Side-chain replacements in a nanobody directed at a DUF982 protein

The target is a DUF982 domain-containing protein from Paracoccaceae, and the sequence used here may represent one domain of it. Its site is largely helical, with a few adjoining loop residues, and mixes aromatic and aliphatic side chains with polar and charged ones. Every structure and every change in binding described here is computed, not measured.

Target sequence: MWSQPVVFVHEKRGLQSIKSSFEALQILDSWWTKVDGAAYKNAIIVCVSAMQGERTHEDARAAFISALIEGDIDLAPVEKS

Starting nanobody: EVQLVESGGGLVQAGGSLRLFCAASGFTIDKQYIAWLRQAPGKRREWVALILRRGRAFYADSVKDRFTISRDNAKNTVSLQMNSLKPEDTAIYFCARLGKHEFSLWGQGTQVTVSS

Folding the sequences together gives this model.
């Protein structure tokens, strides 16, 4: 689990919230379109490395945020009470 | 019974090729995150190749362009084609399924030895 979720806006799926490297991997493997980008590829590698224990899960969270930015996907405020 | 069984390891000369196989039983290999990992003497186990559920493949830098991971749903197997082998590729190679938190289902491993 990440210490904070990542919240973003998908043009067709609306507001999305994920909180783990595994969820990020599933997103990157499902509806992601910019699959040739360096941040996309790095996010896959870091998520797997975190799940293997070679990197921290917070490293994976940061890599996923970079992939969102590369993909021009709008970040949203983290969790509203 | 759910298991993964590796095969295809052996002794090979540097520059040679070898193909490893990972057979799944008790579940379908389709739509699973499957990886090959290796452990050399005195080193930590490291992942070397990953095939995503939709079939995209990713590789560690140390094996990129030399190794190819592929899935055969009809045979319920994943394979690792290893070309241009180097002595530093000598290791026990494991096939594993990635679960929600970590690699969770492991095979017994198959030894690959690359002589100079």
């Amino acid at each position: 689990m990440w210490s904070q979720p990542v919240v973003f806006v998908h043009e067709k799926r609306g507001l999305q919230s994920i909180k783990s490297s595994f969820e990020a991997l599933q997103i990157l493997d499902s509806w992601w379109t910019k699959v040739d980008g360096a941040a996309y590829k790095n996010a896959i590698i870091v998520c797997v490395s975190a799940m293997q224990g070679e990197r921290t899960h917070e490293d994976a969270r940061a890599a996923f945020i970079s992939a969102l930015i590369e993909g021009d996907i709008d970040l949203a405020p983290v969790e509203k009470s | 019974e759910v298991q993964l069984v590796e095969s295809g390891g052996g002794l090979v000369q540097a520059g040679g090729s070898l193909r490893l196989f990972c057979a799944a039983s008790g579940f379908t290999i389709d739509k699973q995150y499957i990886a090959w990992l290796r452990q050399a003497p005195g080193k930590r186990r490291e992942w070397v190749a990953l095939i995503l559920r939709r079939g995209r493949a990713f590789y560690a830098d140390s094996v990129k362009d030399r190794f190819t991971i592929s899935r055969d749903n009809a045979k319920n197997t994943v394979s690792l084609q290893m070309n241009s082998l180097k002595p530093e590729d000598t290791a026990i190679y494991f096939c594993a399924r990635l679960g929600k938190h970590e690699f969770s289902l492991w095979g017994q491993g198959t030894q690959v030895t690359v002589s100079s």

In the starting model, the nanobody's CDR1 meets target Phe22, Leu25 and Asp29, its CDR2 spans from Asp29 to Val48, and its CDR3 lies against Phe22, Val48, Met51 and Gln52. Framework residues add contacts around target Ile45, Ser49 and Gln52. Each mutant is made from the running best, initially this nanobody, and compared with it. All replacements are in the binder.

In the predictions, Y33N seems to diminish affinity greatly. Binder Tyr33, in CDR1, rests on target Phe22 and Leu25 and both touches and hydrogen-bonds to Asp29. The mutant cannot be placed reliably on the target. Asparagine can still form hydrogen bonds, but it is probably too small and polar to stand in for the ring.

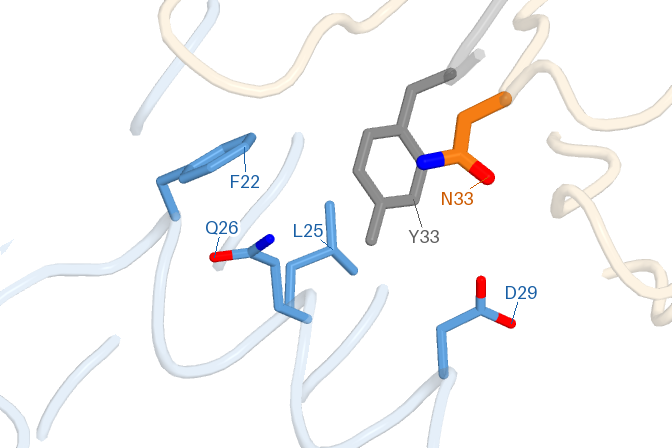
Y33N beside target Phe22, Leu25, Gln26 and Asp29, with the old side chain in gray, the new one in orange and target residues in blue. Dashes in these pictures mark polar contacts in a single prediction; the description keeps to bonds found in a majority of the models.

The L98Y mutant is predicted to bind the target far less avidly than the running best. Binder Leu98, in CDR3, lies against target Met51, whereas tyrosine leaves the binding mode uncertain. Leucine is a good nonpolar partner for methionine, and a longer, rigid ring may not fit the same space.

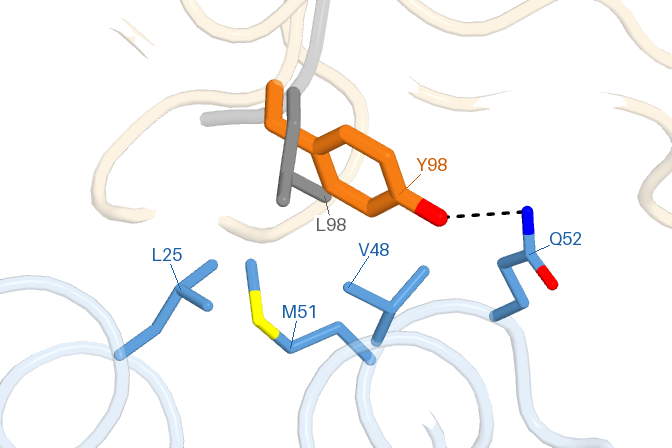
L98Y among target Leu25, Val48, Met51 and Gln52.

For R53N/K100L/F103L, computed binding deteriorates relative to the running best. Binder Asn53 keeps the backbone hydrogen bond to target Asp29, and Leu100 meets target Phe22 as lysine does. Binder Leu103, however, only grazes target Met51, where Phe103 covers Val48 and Gln52. That lost packing is a plausible cause, although the three replacements are not tested separately.

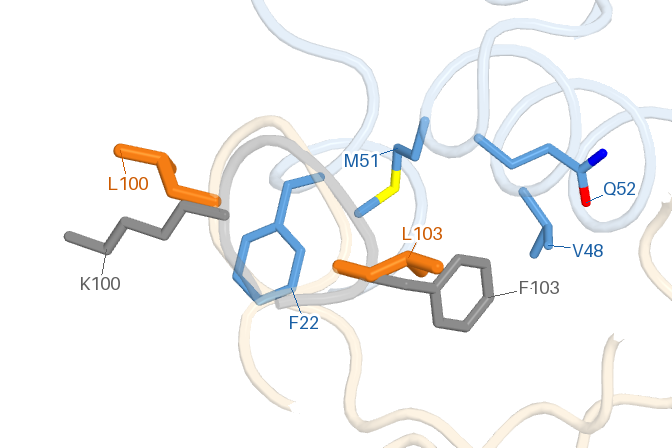
F103L and K100L with target Phe22, Val48, Met51 and Gln52.

K100F is expected to leave the complex with the target essentially unchanged. Lysine and phenylalanine at this CDR3 position both lean on target Phe22, so pairing two aromatic rings apparently offers no more than the hydrocarbon stem of lysine does. The running best keeps Lys100.

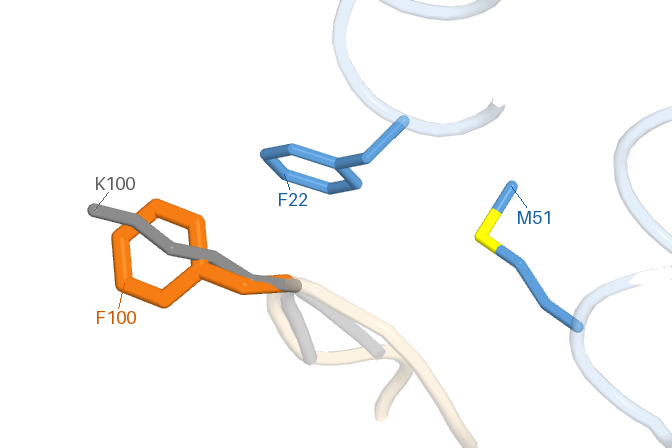
K100F next to target Phe22 and Met51.

As modelled, L98F seems to diminish affinity sharply. The contact of binder Leu98 with target Met51 gives way to a complex with no dependable arrangement. Since phenylalanine fares like tyrosine, the difficulty probably lies in the size or shape of the ring rather than in the hydroxyl.

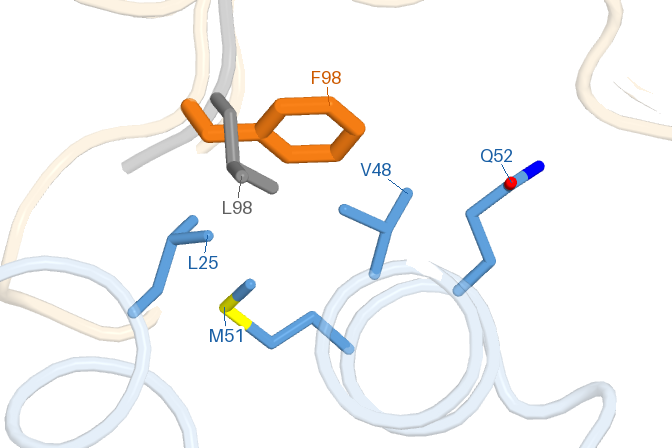
L98F among target Leu25, Val48, Met51 and Gln52.

The F58W/G99A/E102D mutant should, by prediction, bind much less avidly than the running best. Binder Phe58, in CDR2, sits against target Tyr40, Lys41 and Ile44. In CDR3, Gly99 brushes target Phe22 and Met51, and Glu102 brushes Met51. No reliable complex emerges for the mutant. Crowding by the indole or by the added methyl is conceivable, but no single replacement can be blamed.

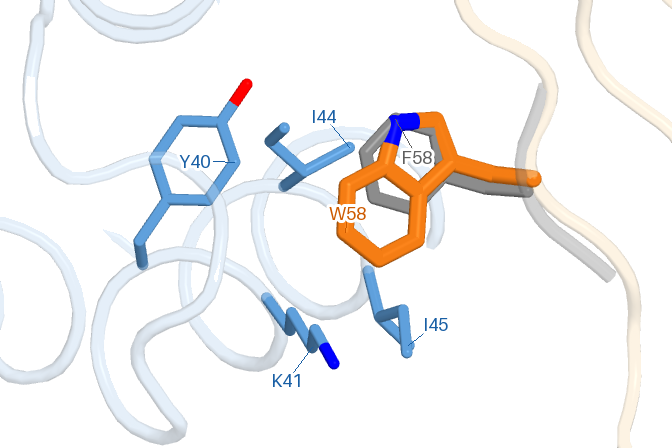
F58W with target Tyr40, Lys41, Ile44 and Ile45.

With L52Q, predicted binding deteriorates relative to the running best. Binder Leu52, in CDR2, touches target Asp29, while the mutant's placement is too uncertain to assign contacts. An amide might look a better neighbour for aspartate, yet the result suggests that the shape or nonpolar surface of leucine matters more.

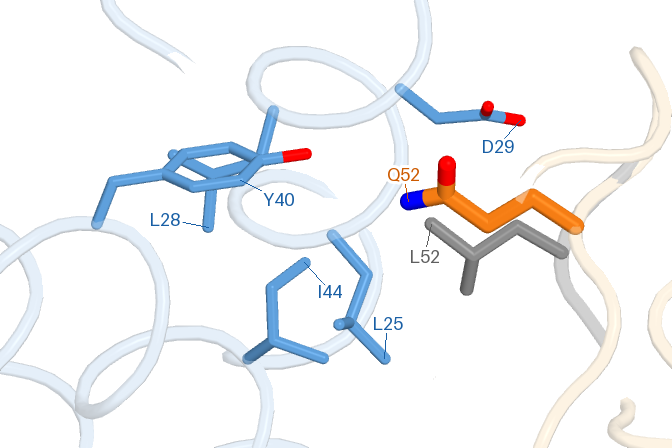
L52Q near target Leu25, Leu28, Asp29, Tyr40 and Ile44.

H101V is expected to leave the strength of the complex about the same. Histidine and valine at this CDR3 position each make only glancing contact with target Met51, so there is presumably little to gain or lose. The starting nanobody remains the running best.

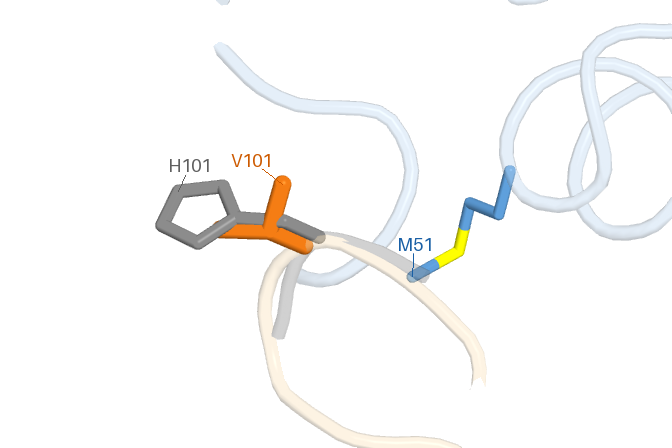
H101V beside target Met51.

Y33L/L50S/R54G seems to diminish computed affinity severely. The mutant gives up the ring and hydroxyl of binder Tyr33, the nonpolar contact of Leu50 with target Val48, and the Arg54 side chain, which lies on target Asp29 and hydrogen-bonds to the backbone of Ser30. It has no well-defined pose. All three side chains shrink, and their shares in the loss cannot be separated.

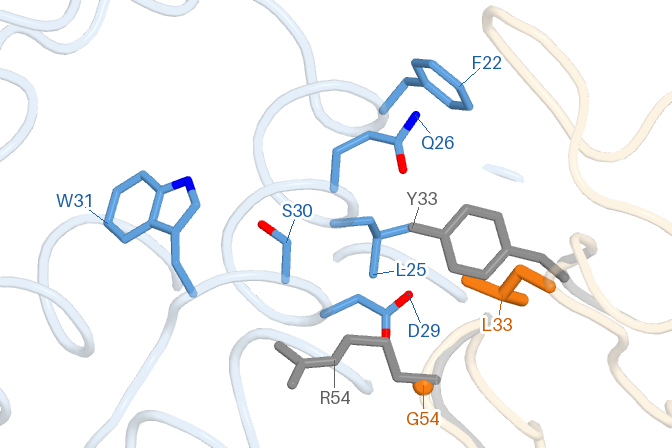
Y33L and R54G with target Phe22, Leu25, Gln26, Asp29, Ser30 and Trp31.

The R54N mutant is predicted to bind the target far more avidly than the running best. Binder Arg54, in CDR2, runs along target Asp29 to reach the backbone of Ser30. Asn54 instead concentrates on Asp29, with hydrogen bonds that involve the backbones and side chains of both residues. A short amide, able to donate and accept, probably matches this spot more closely than a long, flexible cation, even though the partner is acidic. This mutant becomes the running best.

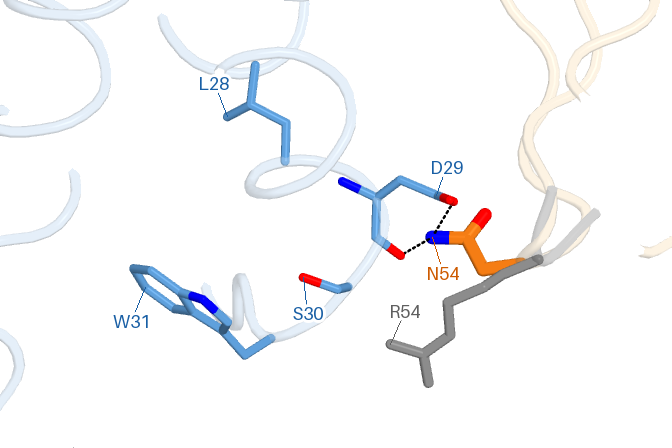
R54N with target Leu28, Asp29, Ser30 and Trp31.

For R53E/N54K/L98Q, modelled binding deteriorates greatly. In the running best, binder Arg53 forms a salt bridge and a backbone hydrogen bond with target Asp29, Asn54 bonds to the same residue, and Leu98 meets target Met51. The mutant cannot be positioned with confidence. Charge repulsion from Glu53, loss of the Asn54 amide and a polar Gln98 beside methionine could each contribute.

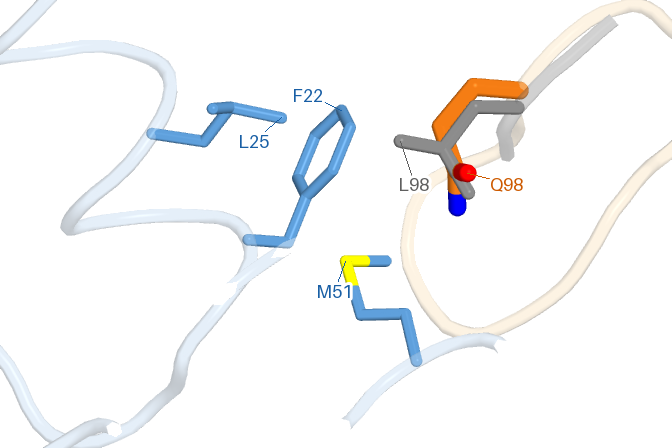
L98Q, laid onto the earlier design's pose, with target Phe22, Leu25 and Met51.

K100P is expected to strengthen the complex with the target. Binder Pro100 rests on target Phe22 just as Lys100 does, so the contacts alone do not explain the gain. Proline may stiffen CDR3 in a suitable shape while presenting a compact ring to the aromatic side chain. The replacement is carried forward alongside R54N.

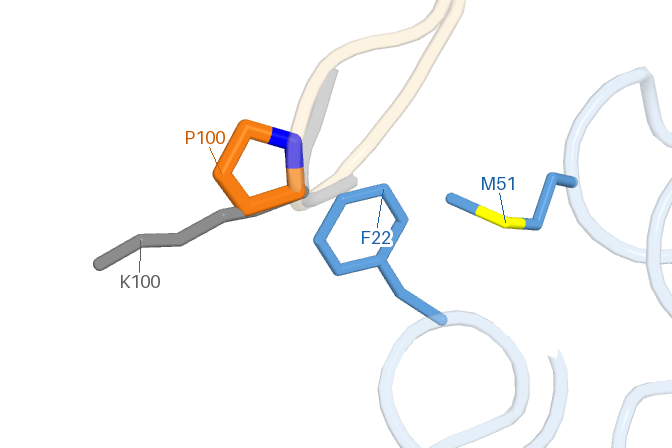
K100P next to target Phe22 and Met51.

P100W seems to diminish predicted affinity. Binder Trp100 keeps the contact with target Phe22 and extends to Glu23, yet the wider reach brings no benefit. This is consistent with proline helping through backbone restraint, for which a larger surface does not compensate.

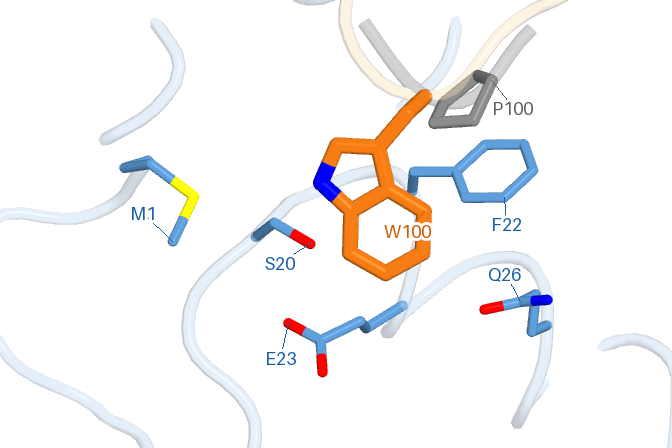
P100W with target Met1, Ser20, Phe22, Glu23 and Gln26.

The T28L/Y33F/R53P mutant should, as computed, bind more avidly than the running best. Binder position 28, in CDR1, has no lasting target contact before or after. Binder Phe33 loses the tyrosine's hydrogen bond to target Asp29, but still lies against Phe22, Gln26 and Asp29 and now also meets Leu25. Binder Pro53 stays against target Asp29 without the arginine's salt bridge or backbone hydrogen bond. Nearby, binder Leu52 gains packing with target Ile44, and Asn54 with Asp29. A closer fit may outweigh the lost polar bonds, though no one replacement can take the credit. All three enter the running best.

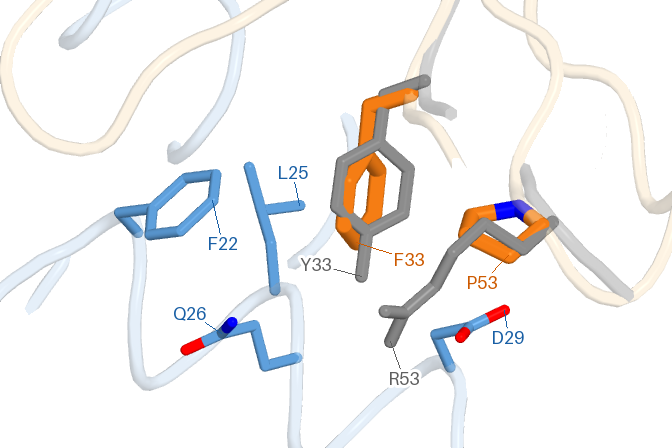
Y33F and R53P with target Phe22, Leu25, Gln26 and Asp29.

With L50N, predicted binding deteriorates steeply relative to the running best. Binder Leu50, in CDR2, makes an aliphatic contact with target Val48, and the mutant yields no trustworthy pose. Asparagine is close to leucine in size, so polarity is the likely problem: a valine side chain offers an amide nothing to replace its hydrogen bonds to water.

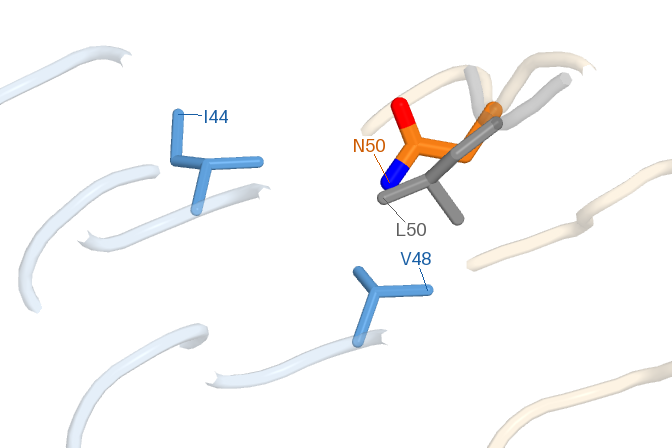
L50N beside target Ile44 and Val48.

P100G is expected to weaken the complex. Binder Gly100 only skims target Phe22 and Met51, where proline sits against Phe22. The change also spreads: binder Phe103 trades target Val48 for Met51, binder Leu37 leaves target Gln52, and the backbone hydrogen bond of binder Trp47 moves from target Glu54 to Gln52. Both the missing ring and a looser loop may let the interface shift.

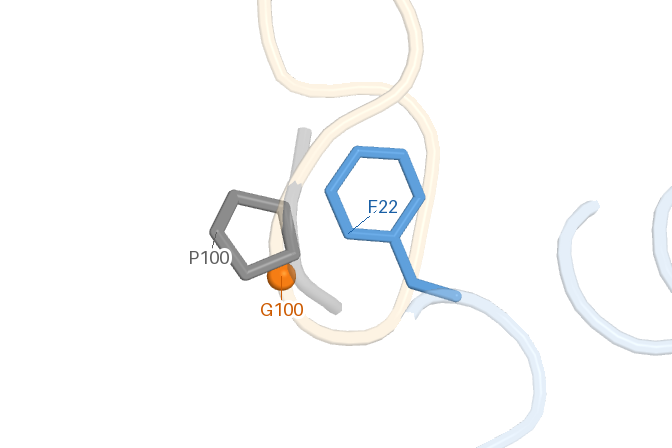
P100G beside target Phe22.

In the predictions, L98R seems to diminish affinity greatly. Binder Leu98 now touches target Phe22 as well as Met51, and arginine leaves the complex ill-defined. A long, charged side chain is probably hard to accommodate against these nonpolar neighbours, in a space that also appears to disfavor aromatic rings.

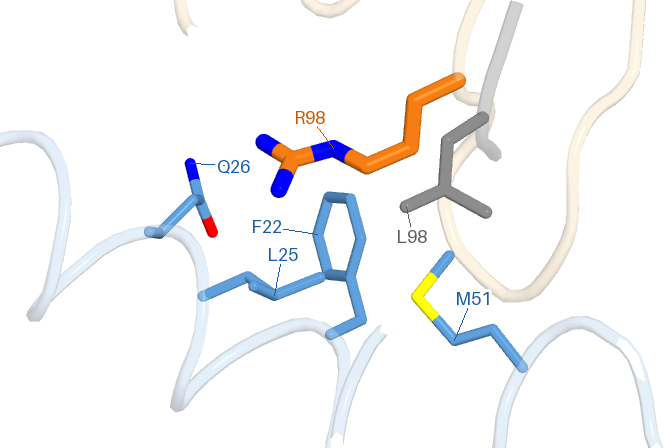
L98R among target Phe22, Leu25, Gln26 and Met51.

The F58L mutant is expected to bind far less avidly than the running best. Binder Leu58 retains target Lys41 and Ile44 and picks up Ile45, but no longer reaches Tyr40. The backbone hydrogen bond from binder Trp47 to target Glu54 also disappears. Nonpolar character alone appears insufficient here, and the particular reach and shape of the phenyl ring probably matter.

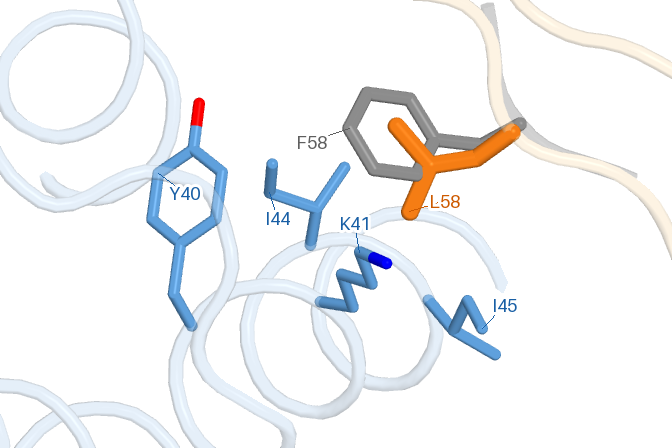
F58L with target Tyr40, Lys41, Ile44 and Ile45.

For F33Q, computed binding deteriorates sharply. Binder Phe33 spans target Phe22, Leu25, Gln26 and Asp29, whereas the glutamine mutant cannot be placed with any certainty. Together with Y33N, this suggests that the position depends on broad nonpolar packing more than on hydrogen bonding.

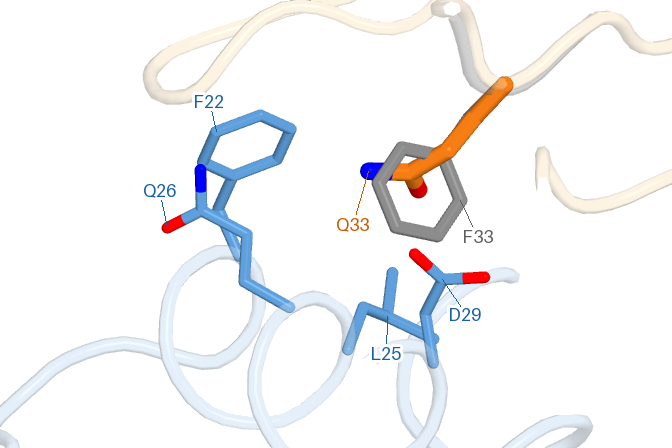
F33Q, laid onto the earlier design's pose, with target Phe22, Leu25, Gln26 and Asp29.

The best design overall carries T28L/Y33F/R53P/R54N/K100P. It is predicted to bind far better than the starting nanobody, and its interface is modelled with confidence.

Final nanobody: EVQLVESGGGLVQAGGSLRLFCAASGFLIDKQFIAWLRQAPGKRREWVALILPNGRAFYADSVKDRFTISRDNAKNTVSLQMNSLKPEDTAIYFCARLGPHEFSLWGQGTQVTVSS

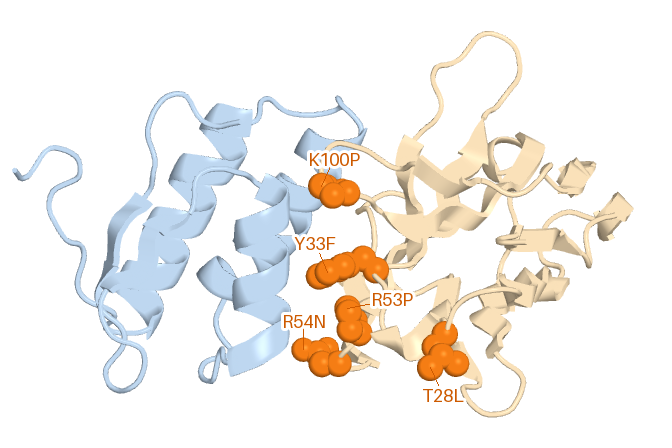
The whole final complex, with the target in pale blue, the binder in pale orange and the side chains that differ from the start as orange spheres.

Against this target, the predictions favor closely fitted nonpolar side chains combined with hydrogen bonds focused on target Asp29. Asparagine at binder position 54 supplies those bonds and gives the largest predicted gain. Proline is preferred at binder position 100, against target Phe22, over lysine, tryptophan and glycine, while phenylalanine merely matches lysine. Binder position 33 favors an aromatic ring over target Phe22 and Leu25. Its hydroxyl and the salt bridge from Arg53 appear dispensable, although Phe33 and Pro53 are supported only in combination with each other and with binder Leu28.

The predictions also favor keeping binder Leu50 against target Val48, Leu52 against Asp29 and Ile44, Phe58 against Tyr40, Lys41 and Ile44, and Leu98 against Phe22 and Met51. The case for binder Phe103 is less direct, and the framework contacts of Leu37, Arg45 and Trp47 are untested by replacement. Binder position 101 accepts either histidine or valine. The replacements predicted to be worth avoiding are polar amides at binder positions 33, 50 and 52, aromatic rings or arginine at 98, and the smaller leucine at 58.